Nanobody variants against single-stranded DNA-binding protein

The target is single-stranded DNA-binding protein: MEITGRIVKDASVFKLKENREVVNFTIAINDSYKPKDSTELKKITTYINCSYWVSSKSAKWLKKGALVELFGRIGLNVYIGSDSEAHGALTFHTSHIKILAFAKDREQTPEVRKGAKASSEKEPDDLPF

The starting nanobody, numbered sequentially rather than by an antibody scheme: QVQLVETGGGLVQPGGSLRLSCTASGYTFDVLELNWVRQAPGKGLEWLSGIDSPFGDIYYVDSVKGRFTISRDNAKNTLYLQMNSLQPDDTAVYFCARLAWDGSGHLGLYWGQGTQVTVSS

Predicted starting complex, target first:
Amino acid sequence: MEITGRIVKDASVFKLKENREVVNFTIAINDSYKPKDSTELKKITTYINCSYWVSSKSAKWLKKGALVELFGRIGLNVYIGSDSEAHGALTFHTSHIKILAFAKDREQTPEVRKGAKASSEKEPDDLPF
Amino acid sequence: QVQLVETGGGLVQPGGSLRLSCTASGYTFDVLELNWVRQAPGKGLEWLSGIDSPFGDIYYVDSVKGRFTISRDNAKNTLYLQMNSLQPDDTAVYFCARLAWDGSGHLGLYWGQGTQVTVSS
Repeated sequence: MEITGRIVKDASVFKLKENREVVNFTIAINDSYKPKDSTELKKITTYINCSYWVSSKSAKWLKKGALVELFGRIGLNVYIGSDSEAHGALTFHTSHIKILAFAKDREQTPEVRKGAKASSEKEPDDLPF
Repeated sequence: QVQLVETGGGLVQPGGSLRLSCTASGYTFDVLELNWVRQAPGKGLEWLSGIDSPFGDIYYVDSVKGRFTISRDNAKNTLYLQMNSLQPDDTAVYFCARLAWDGSGHLGLYWGQGTQVTVSS
């Protein structure tokens, strides 16, 4: 199965151990339609949480705004949120990534660049408790 | 908040068996993987086994294949680890961990308190 969308935040790498890493990112699939008996266009965005276990090297190309085509399996996770209501979340276990359009190469804010430490919470070297 | 409680640890002789349980309570999250991890004295964390969600594919580190069996009961919100043929180097604190989406588009780990397993004659 294949899906296409835009990356909403720079992908991150979560390390469980040296040889067990996951590249994680979210894509947005934008759509619009006109409901019956309406003159107004309705815009919808579908978010899909994506995981990629094959290689962490791809993460450097998976930047906010990149257009990607993903091959893999789509699934639905159901959970009870903090509102005590059932929620569904679309998830995609990715086997292959094709970058259709790269994100523009642009400098992040100085705090983000200096705050590479802000992403250190995604580094599971000590797996905090 | 989700709370994870591990049970089933204890003292066992070499060659013995234990079954660990991990029960989740409270609100839950979009789970990517349910995991067992251990920490032996003086060592770092070691990932042992996982079940992915929603497809239920099961993974093991080579050192426990054939001896340990991960399973789950979604109705009871419980994760299990059956440990057979235990040896002294299996002595560790065992944790369940949920790798889950935090609602902001990032993965996080949610840990139990751990249960001690000691394999000694």

Every structure and binding outcome here is a computational prediction, not a measurement.

What is the binding outcome of mutating the binder's histidine 106 to glutamate?

Prediction: Greatly impaired binding. In the starting design, which is the first baseline, His106 in CDR3 only grazes the target's Lys9, Ser12 and Asn24. The variant cannot be placed reliably on the target, and those faint contacts do not explain why.

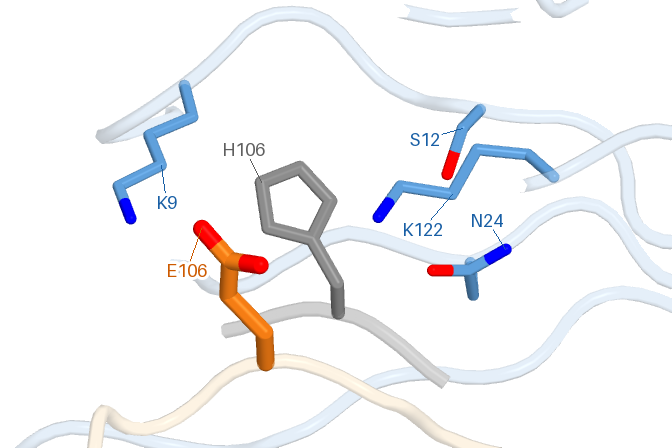
Histidine 106 to glutamate, overlaid on the baseline pose, with the old side chain gray, the new one orange, and target Lys9, Ser12, Asn24 and Lys122 blue. Throughout, dashed lines are the polar contacts of just the one model drawn; the text goes by what most predictions agree on, which may be fewer bonds.

Up, down or flat: how does tyrosine 27 to phenylalanine affect binding?

Prediction: Sharply down. Tyr27 in CDR1 rests against the target's Gly81 and Ser82. Phenylalanine keeps the ring but yields no dependable complex, suggesting that the hydroxyl matters, although no hydrogen bond to the target accounts for this.

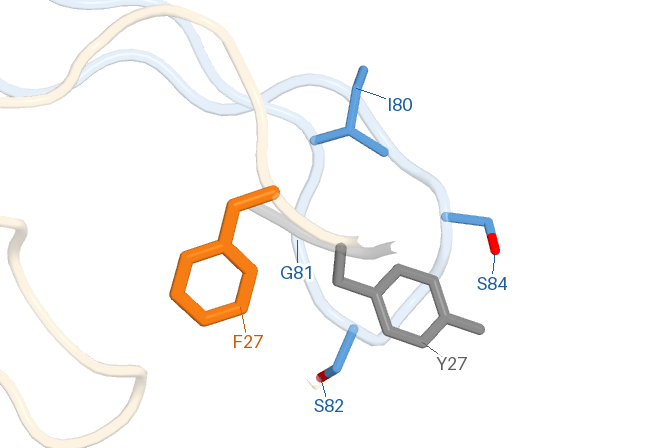
Tyrosine 27 to phenylalanine, overlaid on the baseline pose, near target Ile80, Gly81, Ser82 and Ser84.

True or false: leucine 32 to histidine makes the nanobody a weaker binder?

Prediction: True, much weaker. Leu32 in CDR1 nestles against the target's Val22, Ser51 and Trp53. With histidine the binding geometry is uncertain, perhaps because a polar ring suits this largely hydrophobic patch poorly.

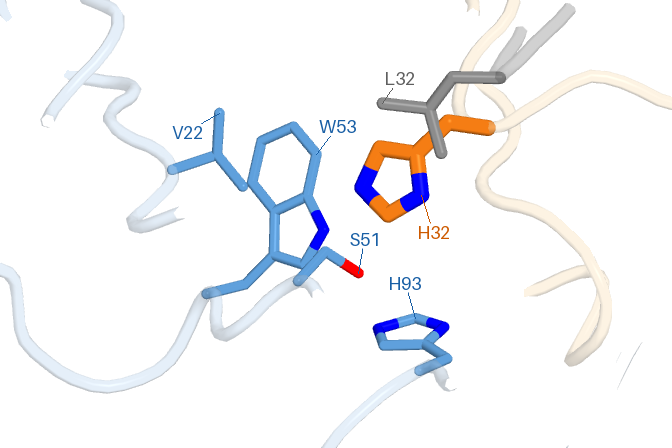
Leucine 32 to histidine, beside target Val22, Ser51, Trp53 and His93.

How does binding fare with tyrosine 27 to lysine plus tryptophan 101 to phenylalanine?

Prediction: It is severely impaired. In the baseline, Tyr27 meets the target's Gly81 and Ser82, while Trp101 in CDR3 lies across its Asn24, Asn49 and Cys50. No convincing complex emerges. Lost aromatic surface may be responsible, but neither mutation can be singled out.

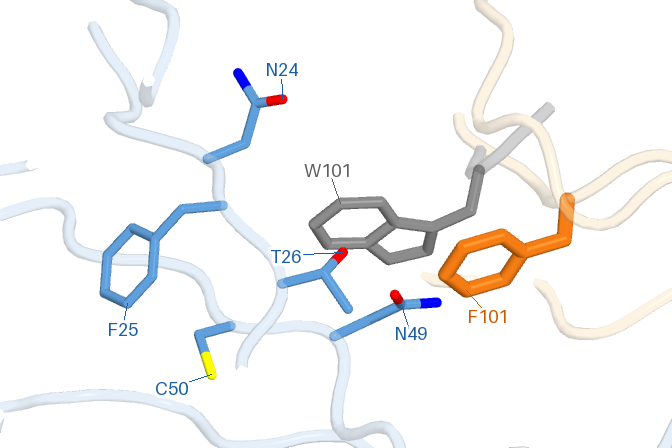
Tryptophan 101 to phenylalanine, overlaid on the baseline pose, near target Asn24, Asn49 and Cys50.

Does phenylalanine 55 to leucine send binding up or down, or leave it flat?

Prediction: Far down. Phe55 in CDR2 covers the target strand from Arg73 to Gly75, along with His93. The leucine variant finds no settled position, possibly because a branched side chain cannot replace a flat ring against arginine and histidine.

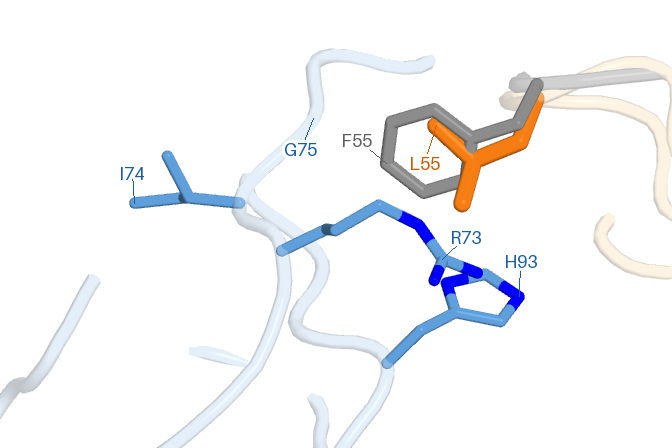
Phenylalanine 55 to leucine, overlaid on the baseline pose, near target Arg73, Ile74, Gly75 and His93.

True or false: threonine 28 to tyrosine weakens binding?

Prediction: True, by a wide margin. Thr28 in CDR1 hydrogen-bonds to the backbone of the target's Ile80 through both its own backbone and its hydroxyl. Tyrosine probably holds its hydroxyl too far out to do the same, and the variant's placement is unreliable.

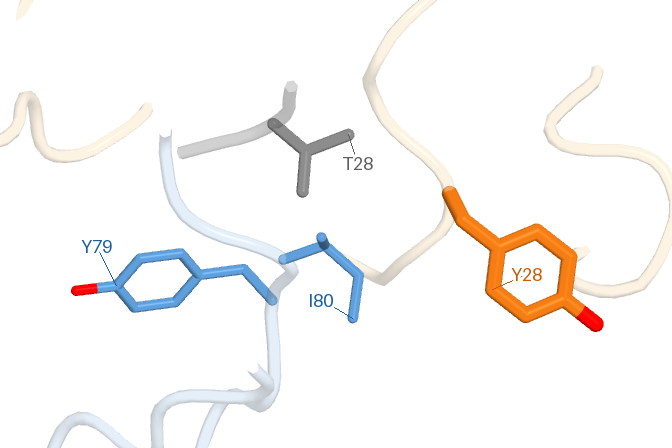
Threonine 28 to tyrosine, overlaid on the baseline pose, near target Tyr79 and Ile80.

What is the outcome of aspartate 30 to asparagine together with proline 54 to asparagine?

Prediction: Greatly improved binding, and this variant becomes the baseline. Asp30 in CDR1 hydrogen-bonds to the target's Asn49 and Asn77 and touches Tyr79 and Ala89; Asn30 keeps the Asn77 bond and the Tyr79 contact. In CDR2, Pro54 sits against the target's Gly75, Leu76, Asn77 and Thr91, whereas Asn54 hydrogen-bonds to Asn77 and Thr91.

Elsewhere, the binder's Trp47, Val61 and Trp101 gain contacts with the target's Leu16, Lys17 and Thr91 respectively. Binder Ser53 loses its bond to target Asn77, and Phe55 leaves target Gly75. Neutral amides may suit these polar strands, but the credit belongs to the pair.

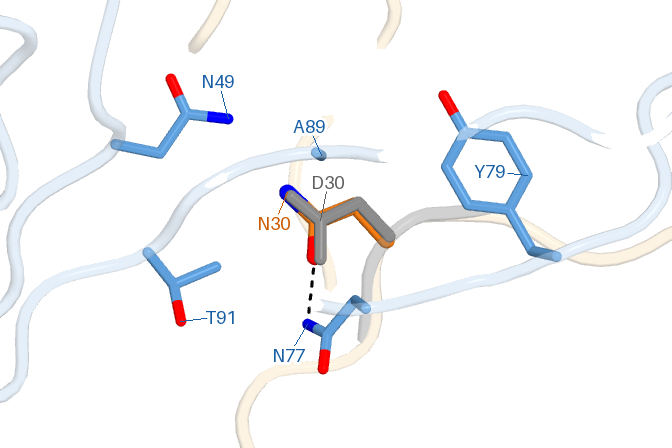
Aspartate 30 to asparagine, among target Asn49, Asn77, Tyr79, Ala89 and Thr91.

Up, down or flat: what follows from tyrosine 27 to leucine with valine 31 to glutamine?

Prediction: Steeply down. Tyr27 now touches the target's Ile80, Gly81 and Ser82, and leucine loses Gly81. Gln31 in CDR1 retains valine's backbone bond to target Asn77. The binder's Leu109 replaces Trp47 against target Leu16, and Val61 parts from target Lys17. Either mutation could be responsible.

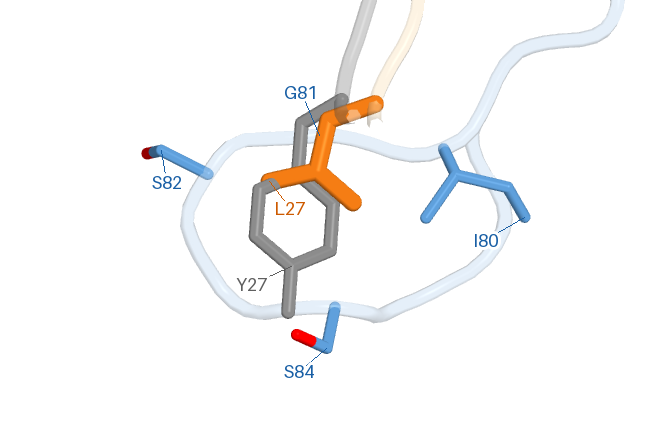
Tyrosine 27 to leucine, beside target Ile80, Gly81, Ser82 and Ser84.

True or false: glutamate 33 to glutamine gives a weaker binder?

Prediction: True, far weaker. Glu33 in CDR1 forms a salt bridge with the target's Arg20 and leans on Trp53, while glutamine only brushes these and Leu16. Binder Trp47 loses target Leu16, and binder Leu45 and Trp111 pick up Phe129 and Leu127 in the target's tail. Since glutamine is similar in size, the missing charge is the likely cause.

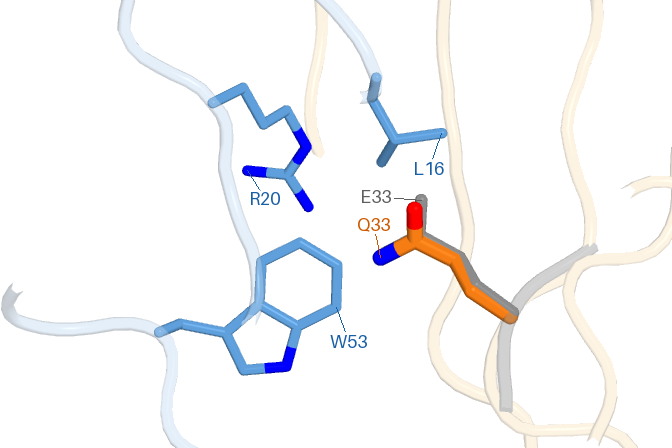
Glutamate 33 to glutamine, with the baseline overlaid on the variant's pose, near target Leu16, Arg20 and Trp53.

How does binding respond to asparagine 30 to isoleucine?

Prediction: It is greatly impaired. Isoleucine still touches the target's Asn77 and Tyr79 and adds Ala89, but the hydrogen bond to Asn77 disappears. Nonpolar contact seems a poor substitute for that bond.

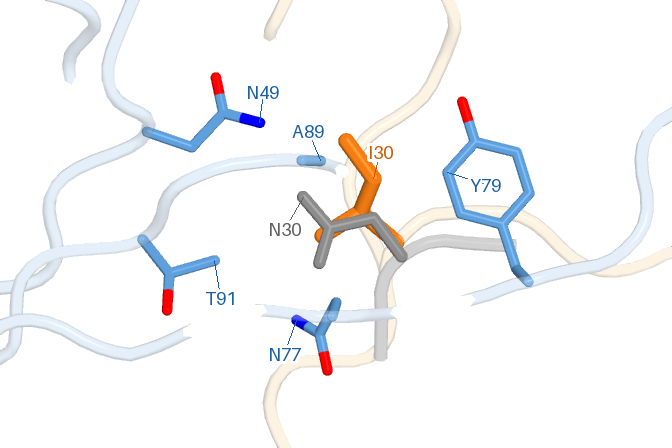
Asparagine 30 to isoleucine, among target Asn49, Asn77, Tyr79, Ala89 and Thr91.

Is binding up, down or flat with asparagine 30 to glycine?

Prediction: Sharply down. Glycine removes the side chain that engages the target's Asn77 and Tyr79, and no trustworthy complex results. This again points to the hydrogen bond, though added loop flexibility may contribute.

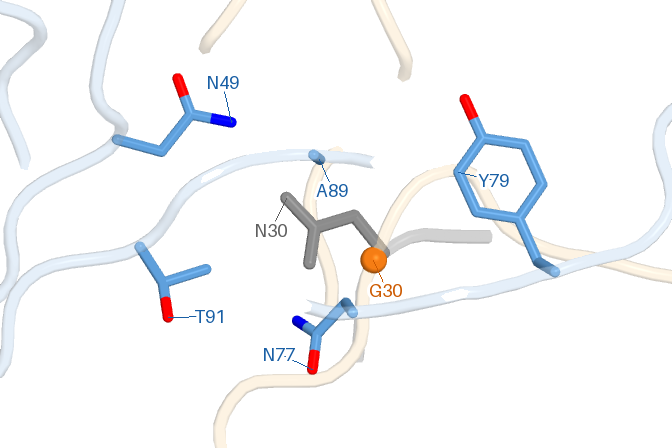
Asparagine 30 to glycine, among target Asn49, Asn77, Tyr79, Ala89 and Thr91.

True or false: glutamate 33 to tyrosine weakens binding?

Prediction: True, greatly. Tyrosine cannot reproduce the salt bridge from Glu33 to the target's Arg20, which plausibly explains why the variant has no clear bound position.

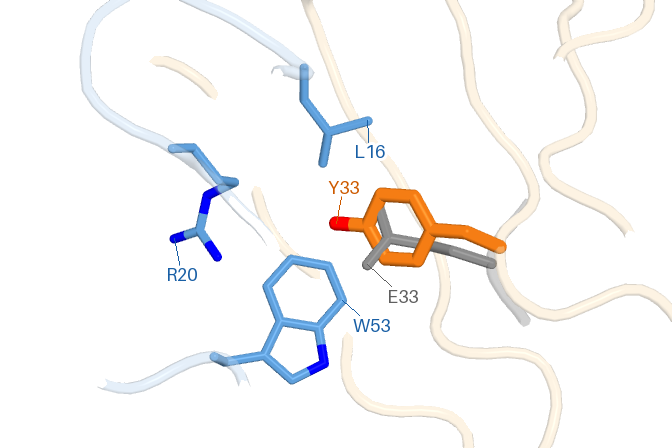
Glutamate 33 to tyrosine, beside target Leu16, Arg20 and Trp53.

What is the outcome of histidine 106 to glutamate on the current baseline?

Prediction: Improved binding, and the mutation joins the baseline. Where His106 skims the surface, Glu106 forms a salt bridge with the target's Lys9 and a hydrogen bond with Ser12. The same mutation fares badly in the starting design, so its benefit appears to depend on Asn30, Asn54 or both.

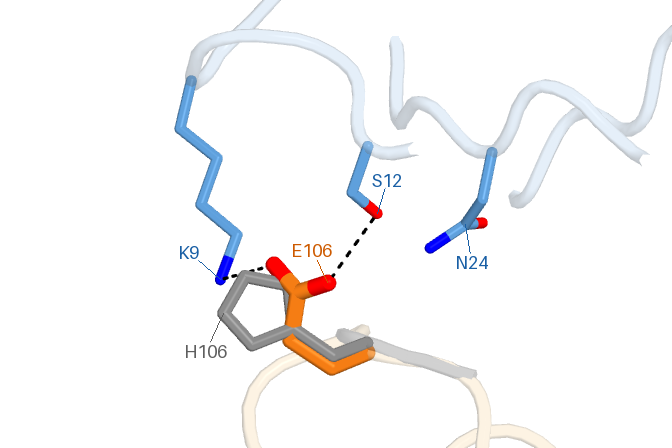
Histidine 106 to glutamate, beside target Lys9, Ser12 and Asn24.

Up, down or flat: how does glutamate 33 to threonine with leucine 99 to lysine affect binding?

Prediction: Far down. Glu33 pairs with the target's Arg20, and Leu99 in CDR3 lies against its Phe14 and Trp53. The variant cannot be positioned with confidence. Both losing the salt bridge and placing a charge against aromatic rings could hurt, and their effects cannot be separated here.

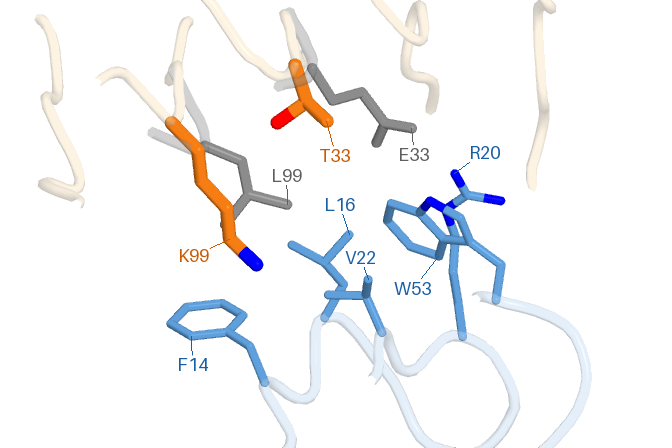
Glutamate 33 to threonine and leucine 99 to lysine, overlaid on the baseline pose, near target Phe14, Arg20 and Trp53.

True or false: with Glu106 in place, glutamate 33 to tyrosine weakens binding?

Prediction: True, again greatly. Tyr33 settles against the target's Leu16, giving up the Arg20 salt bridge and the Trp53 contact. The binder's Trp47 and Tyr59 also lose Arg20, and Val61 loses target Lys17, suggesting that glutamate helps organise the surrounding contacts.

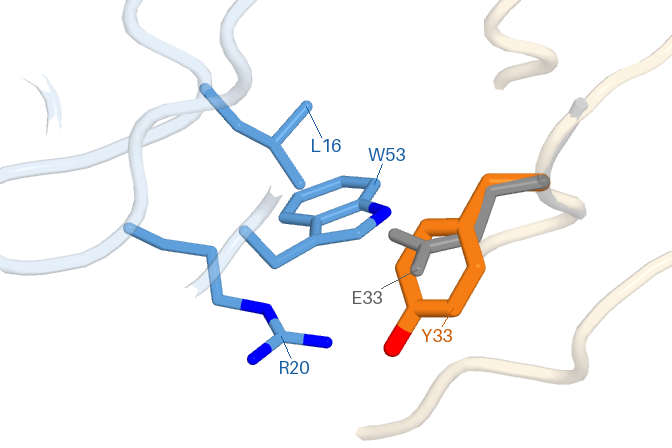
Glutamate 33 to tyrosine, near target Leu16, Arg20 and Trp53.

How does binding fare with asparagine 54 to glutamine?

Prediction: It is essentially unchanged, so the baseline keeps Asn54. Both amides touch the target's Gly75 and hydrogen-bond to Asn77. Glutamine also reaches target Leu76 and bonds to its backbone, with no evident benefit.

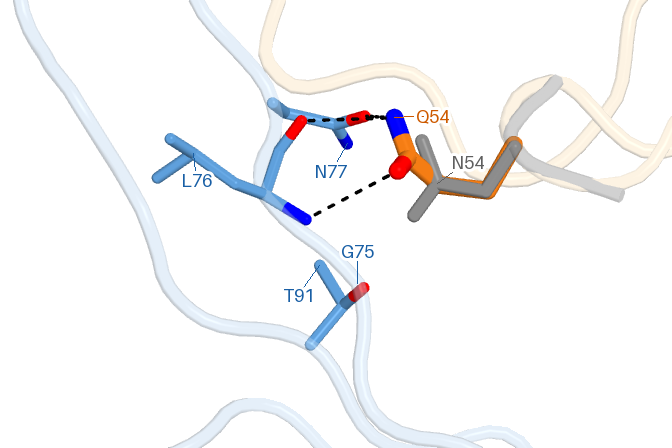
Asparagine 54 to glutamine, beside target Gly75, Leu76, Asn77 and Thr91.

The best design overall carries aspartate 30 to asparagine, proline 54 to asparagine and histidine 106 to glutamate. It has a confidently modelled interface and is predicted to bind far better than the start.

Its sequence: QVQLVETGGGLVQPGGSLRLSCTASGYTFNVLELNWVRQAPGKGLEWLSGIDSNFGDIYYVDSVKGRFTISRDNAKNTLYLQMNSLQPDDTAVYFCARLAWDGSGELGLYWGQGTQVTVSS

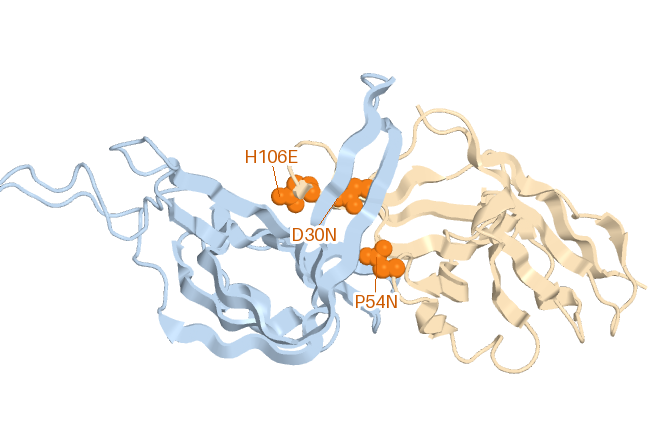
The final complex, with the target pale blue, the binder pale orange and side chains that differ from the start as orange spheres.

What does this target want from a binder?

The predictions favor neutral amides at binder positions 30 and 54, both hydrogen-bonding to the target's Asn77, with either asparagine or glutamine at 54. They also favor acids facing the target's basic residues: Glu33 against Arg20 and, once the amides are present, Glu106 against Lys9. Binder Asp57 pairs similarly with target Arg73, though no variant tests it.

Around these, the predictions favor keeping the binder's aromatic Tyr27 and Phe55, the short hydroxyl side chain of Thr28 and the hydrophobic Leu32. Leu99 and Trp101 also look useful, but are changed only alongside other mutations. The changes to avoid are removing the charge at 33, removing the hydrogen-bonding side chain at 30, adding bulk at 28 or polarity at 32, and even conservative swaps at 27 and 55.